# Side-chain swaps in a minibinder against a MoaD/ThiS family protein

The starting design was an 86-residue, largely helical minibinder with no reliably predicted position on its target, a MoaD/ThiS family protein from a Candidatus Lokiarchaeota archaeon.

Target sequence: MVEVKVKLLNLYRIKIGKKYLIYEGETVRDIVRQFIADYKDIIKPEFIEDGLFIDKNLIFVNGRDIDYLDKFDTKLKDGDEIMMSWPLNIGLA

Starting binder: SLSKSDEKLLKKAAKLLEQNPKIAEKFAYAFQIVYVEFFKKGKELDYDDMLKKFLKIVAKNKKAFSSLTDQQIRMSFRVLFDFQNS

Predicted starting complex, target first:
């Protein structure tokens, strides 16, 4: 298990009131499950399936989109930084 | 190192966003679109380029922002930019 910092993008910062969160886990999946469990009251249910974000959520490890890694199975190392982006498939209108 | 007038405008924009959560959410969503684009490319955050893209998104979504002046929109971007980098 490693400790990772989750950097919150502006929309999550506004809704949660923190710049970052600290979690422990081995994979992106471990971190995302903890995040969703903590903040499901502010995340729309249609974005969640089986305790994970549905496809098209933008999650980054050290600036790389997990779609170009092993997605939720991406393994984490000490000092890794995850960025959580609010789902962009919702329009402004 | 803000001018006194800019500092006043920035404070007004911050208060606007604080007092209007739904407007603040719409601005934050537009900001997030731009921020993620720059973040994916590994670019340094270029204020002027990001602002330009932000203003294009706002212009395409006039109904969401129709009650706001150009100055309010620009200063709201500055509030969000500073907040993200604090």
């Amino acid at each position: 298990m490693v400790e990772v910092k989750v950097k919150l993008l502006n929309l999550y910062r506004i809704k949660i009131g923190k710049k970052y969160l600290i979690y422990e886990g081995e994979t992106v999946r471990d971190i995302v499950r903890q995040f969703i469990a903590d903040y499901k009251d502010i995340i729309k249910p249609e974005f969640i399936e089986d305790g994970l974000f549905i496809d098209k959520n933008l999650i980054f490890v050290n600036g790389r989109d997990i779609d170009y890694l092993d997605k939720f199975d991406t393994k984490l190392k000490d000092g890794d930084e995850i960025m959580m982006s609010w789902p962009l498939n919702i329009g402004l209108a | 190192s803000l001018s006194k007038s800019d500092e006043k405008l920035l404070k007004k924009a911050a208060k606007l966003l604080e007092q209007n959560p739904k407007i603040a959410e719409k601005f934050a969503y537009a900001f997030q679109i731009v921020y993620v684009e720059f973040f994916k490319k590994g670019k340094e955050l270029d204020y002027d380029d990001m602002l330009k893209k932000f203003l294009k998104i706002v212009a395409k979504n006039k109904k969401a922002f129709s009650s706001l002046t150009d100055q309010q929109i620009r200063m709201s971007f500055r509030v969000l930019f500073d907040f993200q980098n604090s």

All structures and binding outcomes here were computed from models of the complex, and none was measured. Each variant was built on and compared with the baseline, meaning the best design up to that point. Swaps always refer to binder residues.

## Ala64Glu and Ser86Trp

With Ala64Glu and Ser86Trp in place, binding was expected to stay level with the baseline. These loop swaps added a negative charge and a large aromatic ring at the chain's end. The binder's placement remained uncertain, and neither swap was kept.

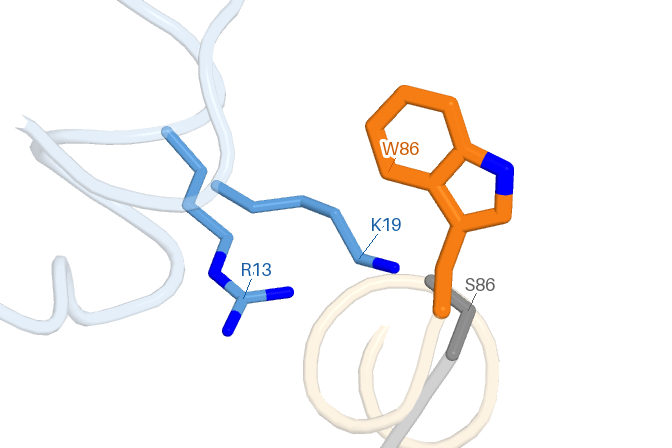
Ser86Trp with target Arg13 and Lys19; close-ups show the old side chain in gray, the new one in orange and target residues in blue. Only one of the repeated predictions is pictured each time, with dashes for its possible hydrogen bonds; the description keeps to bonds found in a majority of the models.

## Lys26Tyr and Phe39Trp

Versus the baseline, the Lys26Tyr and Phe39Trp variant was predicted to be about as good a binder. Both swaps added aromatic bulk to helix 2, but no dependable pose emerged, and the pair was set aside.

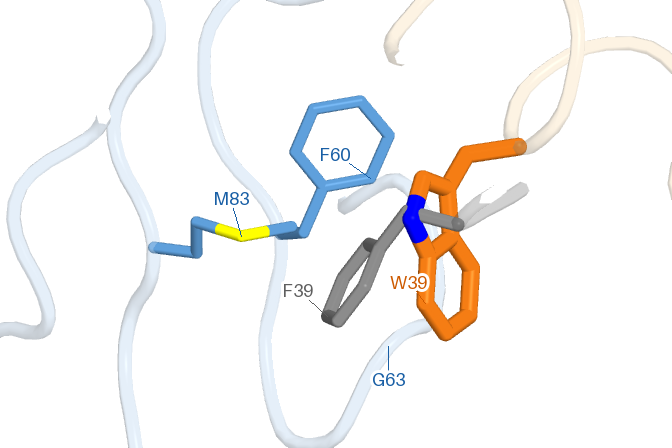
Phe39Trp with target Phe60, Gly63 and Met83.

## Glu25Val and Gln84Trp

Making Glu25Val and Gln84Trp was predicted to impair recognition of the target. Polar side chains in helices 2 and 4 became hydrophobic ones. With no trustworthy pose before or after, the loss could not be traced to a contact or to either swap alone. Both were dropped.

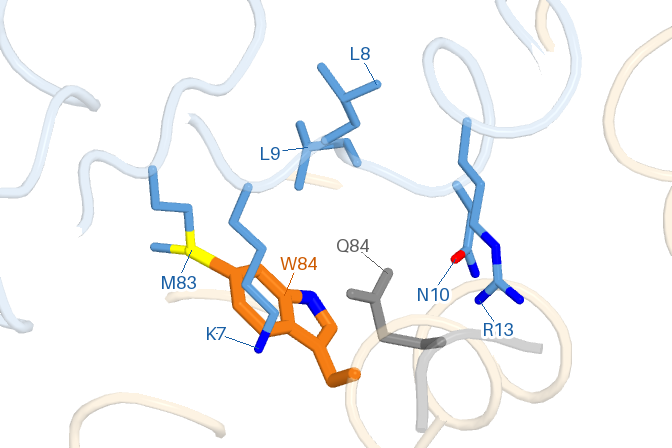
Gln84Trp with target residues including Leu8, Leu9, Asn10 and Arg13.

## Lys26Met

Lys26Met left expected binding about where it was. The helix 2 lysine had no reliable contacts to compare, while the uncharged methionine lay against target Leu92. That hydrophobic pairing brought no clear benefit, so Lys26 stayed.

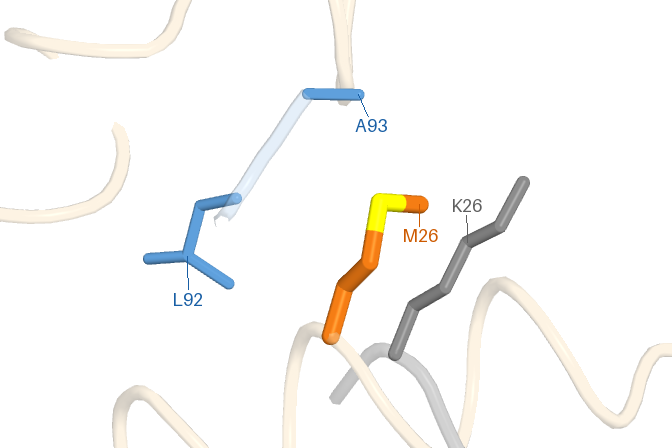
Lys26Met with target Leu92 and Ala93.

## Gln32Phe

The Gln32Phe variant was predicted to be a weaker binder than the baseline. It replaced a hydrogen-bonding amide in helix 2 with a bulky nonpolar ring. The pose stayed unresolved, leaving no contacts to explain the decline, and the swap was discarded.

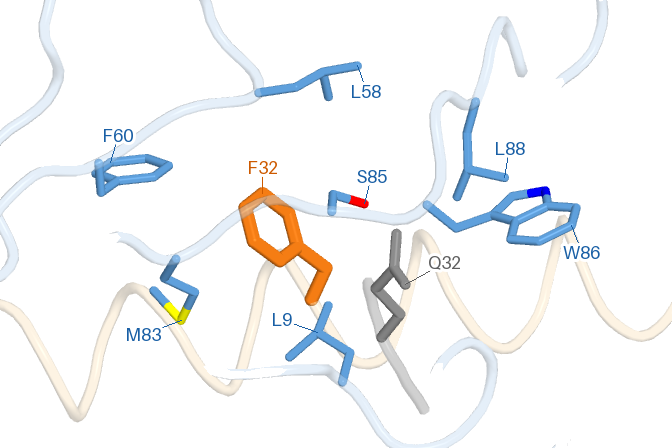
Gln32Phe with target residues including Leu9, Ser85, Trp86 and Leu88.

## Ala28Trp

Under Ala28Trp, modelled recognition of the target was essentially unaltered. The much larger side chain on helix 2 did not settle the binder into a definite position, and Ala28 was retained.

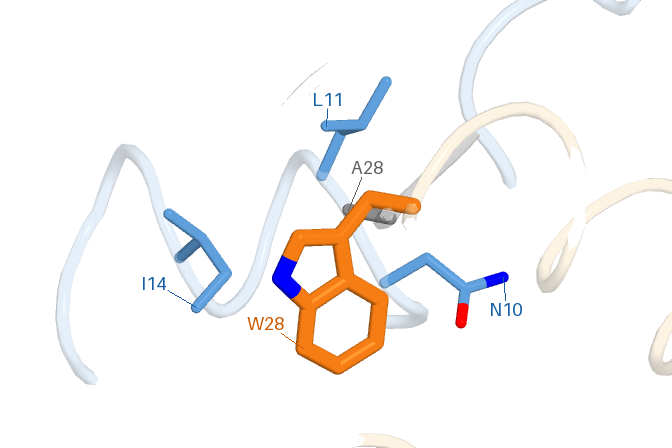
Ala28Trp with target Asn10, Leu11 and Ile14.

## Phe31Gln and Gln32Lys

Once Phe31Gln and Gln32Lys were introduced, binding was expected to decrease. Helix 2 lost an aromatic ring and gained a positive charge next door. Docking remained uncertain and the two effects could not be separated. Neither swap was carried forward.

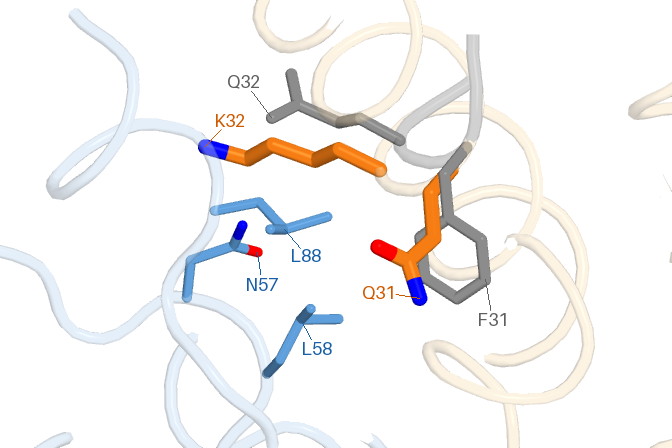
Gln32Lys and Phe31Gln with target Asn57, Leu58 and Leu88, the old binder laid onto the new pose.

## Phe65Ala

The Phe65Ala variant was predicted to bind about as well as the baseline. Removing this loop's aromatic ring left an alanine with no consistent contact with the target, which suggested the position mattered little for binding at this stage. Phe65 stayed.

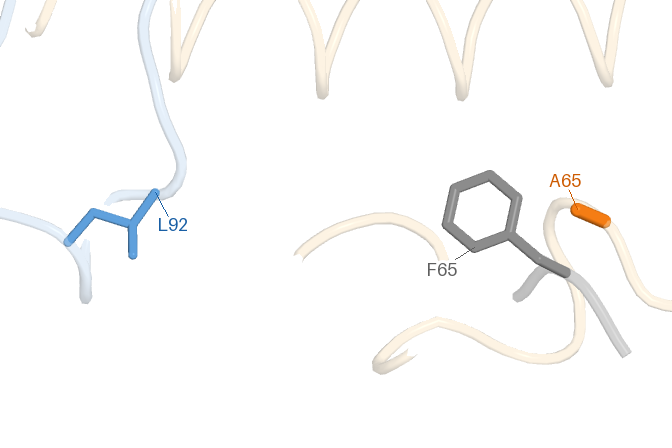
Phe65Ala with target Leu92.

## Ala30Ile

With Ala30Ile, predicted recognition continued much as before. The larger, branched side chain on helix 2 found no lasting partner on the target. The starting design remained the baseline.

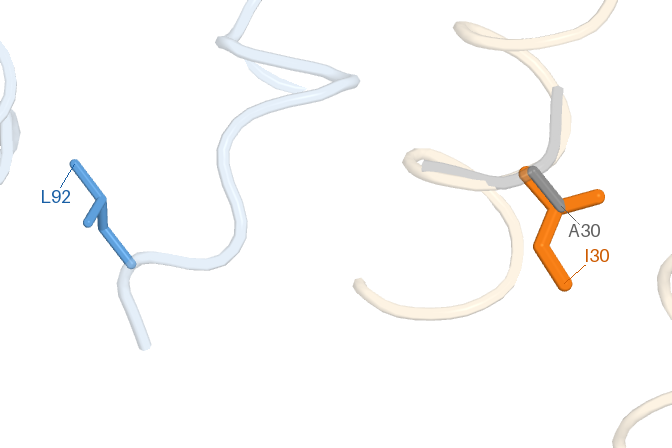
Ala30Ile with target Leu92.

## Val36Ile

Val36Ile was expected to increase binding relative to the baseline. Where the valine design had lacked a credible pose, the isoleucine in helix 2 nestled against target Leu9, Leu58 and Phe60. Its extra carbon may have provided the reach needed to seat the helix on this hydrophobic patch. The variant became the baseline.

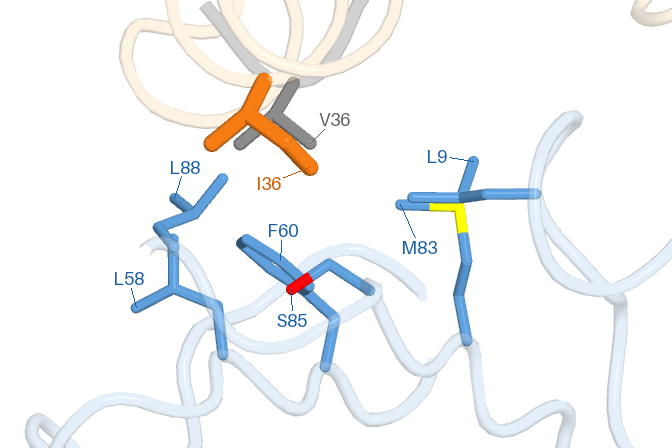
Val36Ile with target residues including Leu9, Leu58 and Phe60.

## Gln32Asp

Versus the Ile36 baseline, the Gln32Asp variant was predicted to be a far stronger binder. Gln32 had rested against target Leu9, Ser85 and Trp86 and hydrogen-bonded to the Trp86 backbone. Asp32 still touched Leu9, but now also met Asn10 and Leu88 and hydrogen-bonded to the backbone of Asn10 and Leu11.

Those last two residues begin a helical stretch of the target. Backbone NH groups are often exposed at such sites, and a short carboxylate is well suited to accept their hydrogen bonds, which plausibly explained the gain. Phenylalanine and lysine could not play that role, although both had been tried before Ile36 was present, and lysine only alongside another swap.

Elsewhere, binder Ile33 gained contact with target Leu88 and binder Ser86 hydrogen-bonded to target Lys19, while binder Tyr29 and Asn61 lost touch with target Leu92. Asp32 joined the baseline.

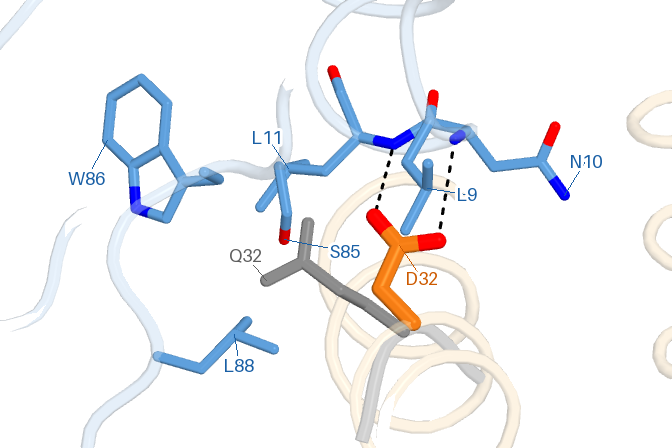
Gln32Asp with target Leu9, Asn10, Leu11, Ser85, Trp86 and Leu88.

## Ile23Leu and Phe39Leu

Making Ile23Leu and Phe39Leu, both in helix 2, was predicted to improve recognition. Position 23 had no persistent target contact with either side chain. Phe39 had leaned on target Phe60, Gly63 and Met83, and the smaller leucine kept Phe60 and Met83 while giving up Gly63. Binder Tyr29 and Ile33 also picked up contact with target Leu92.

The helix may have settled more comfortably, but neither swap was tested alone, so the credit belonged to the pair. Both entered the baseline.

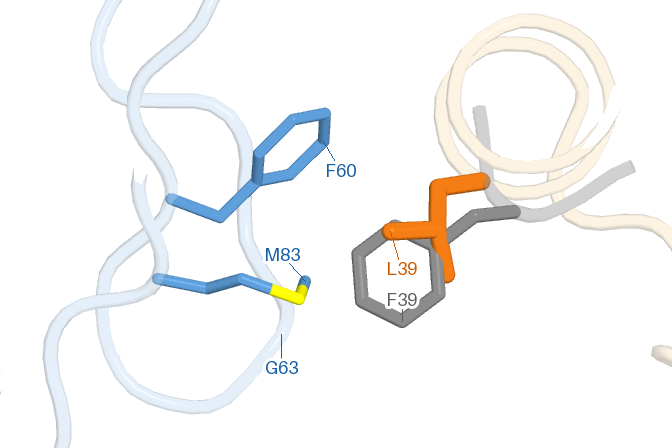
Phe39Leu with target Phe60, Gly63 and Met83.

## Leu80Phe

With Leu80Phe, binding was expected to fall sharply. Leu80, in helix 4, had lain against target Asn10 and hydrogen-bonded to it through its own backbone. Phenylalanine preserved those interactions and also reached target Ile14, so the contacts did not explain the drop. The rigid ring may simply have been too bulky for the site. Leu80 was kept.

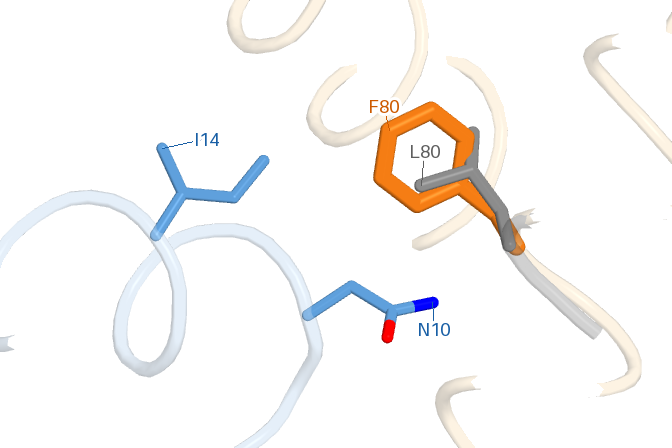
Leu80Phe with target Asn10 and Ile14.

## Phe83Thr

The Phe83Thr variant was predicted to be a much weaker binder than the baseline. Phe83, in helix 4, had rested on target Arg13 and formed a hydrogen bond to it from the binder backbone. Threonine still touched Arg13 but lost that bond.

Binder Ile33 also parted from target Leu92, binder Leu80 lost its backbone bond to target Asn10, and binder Gln84 traded its bond to the target's Leu8 backbone for new ones with Lys7 and Asn10. The short, beta-branched side chain may have shifted how helix 4 sat. The swap was dropped.

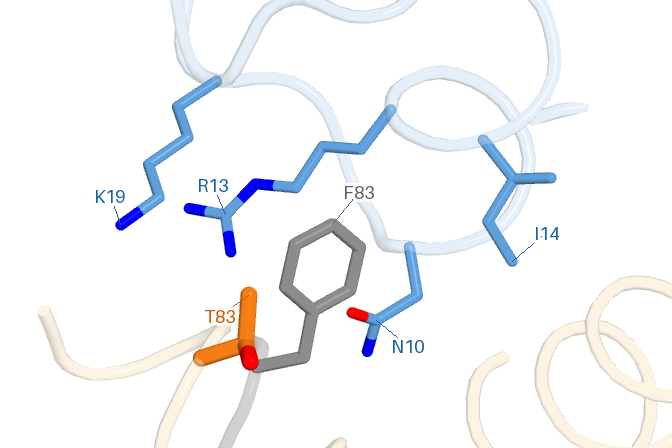
Phe83Thr with target Asn10, Arg13, Ile14 and Lys19.

## Phe83Met

Under Phe83Met, recognition was predicted to remain about the same. Methionine kept the backbone hydrogen bond to target Arg13 and packed against target Asn10 instead of Arg13. A long, flexible side chain could apparently stand in for the ring, but it offered no clear advantage, and Phe83 stayed.

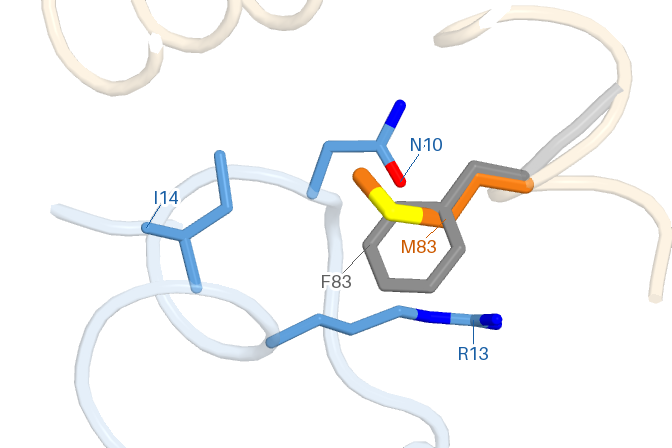
Phe83Met with target Asn10, Arg13 and Ile14.

## Phe83Leu

Once Phe83Leu was made, expected binding decreased steeply. The backbone hydrogen bond to target Arg13 survived, but leucine lost the packing against Arg13 and found no replacement. Binder Gln84 and Ser86 lost their backbone bonds to target Asn10 and Arg13, respectively, and binder Ile33 again left target Leu92.

Hydrophobicity alone therefore seemed insufficient. Across the four side chains compared here, the longer reach of phenylalanine and methionine may have supported the interface in a way that leucine and threonine could not. The baseline was unchanged.

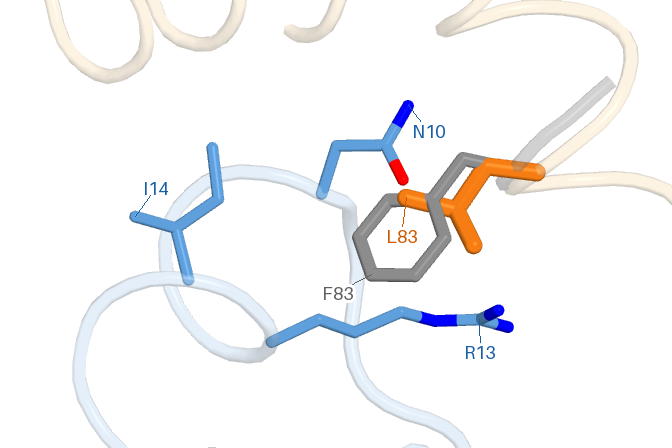
Phe83Leu with target Asn10, Arg13 and Ile14.

## The final design

The best design overall carried Ile23Leu, Gln32Asp, Val36Ile and Phe39Leu. It was predicted to bind far better than the start, through a confidently modelled interface built mainly from helices 2 and 4.

Final binder: SLSKSDEKLLKKAAKLLEQNPKLAEKFAYAFDIVYIEFLKKGKELDYDDMLKKFLKIVAKNKKAFSSLTDQQIRMSFRVLFDFQNS

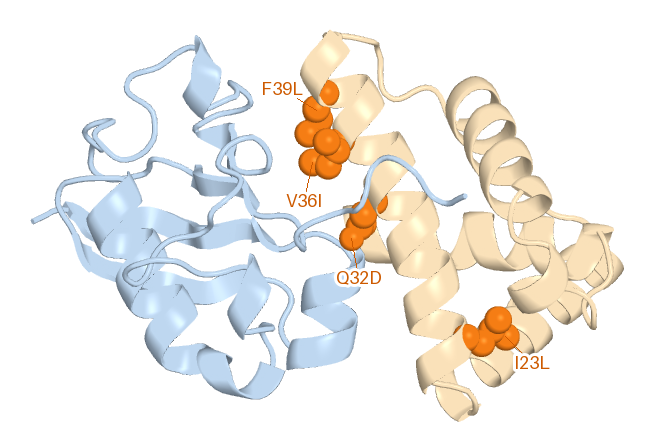
The whole final complex, with the target in pale blue, the binder in pale orange and side chains that differ from the start as orange spheres.

## What this target wants from a binder

The predictions favored a helix combining hydrophobic packing with a short acidic anchor. Binder Ile36 covered target Leu9, Phe60, Ser85 and Leu88, while Asp32 hydrogen-bonded to the target backbone at Asn10 and Leu11. These were the two positions where a single swap raised predicted binding. Leucine at 39, favored together with Leu23, extended the packing over target Phe60 and Met83.

Other helix 2 residues contributed in the final model, though their roles were not tested individually in that pose. Binder Tyr29 and Ile33 covered target Leu88 and Leu92, and Tyr35 met target Leu9 and Met83. Binder Glu25 and Lys40 formed salt bridges with target Lys15 and Asp65, respectively.

On helix 4, the predictions favored leucine at 80 and phenylalanine or methionine at 83, beside target Asn10 and Arg13. Binder Gln84 supplied hydrogen bonds to the target backbone at Leu8 and Asn10.

The models argued against phenylalanine at 32 or 80 and against threonine or leucine at 83. The pairs Glu25Val with Gln84Trp and Phe31Gln with Gln32Lys were also disfavored, though only in the starting design. No variant that introduced an aromatic ring improved predicted binding, and the gains came instead from modestly sized side chains that appeared to match the local shape and hydrogen-bonding needs of the target.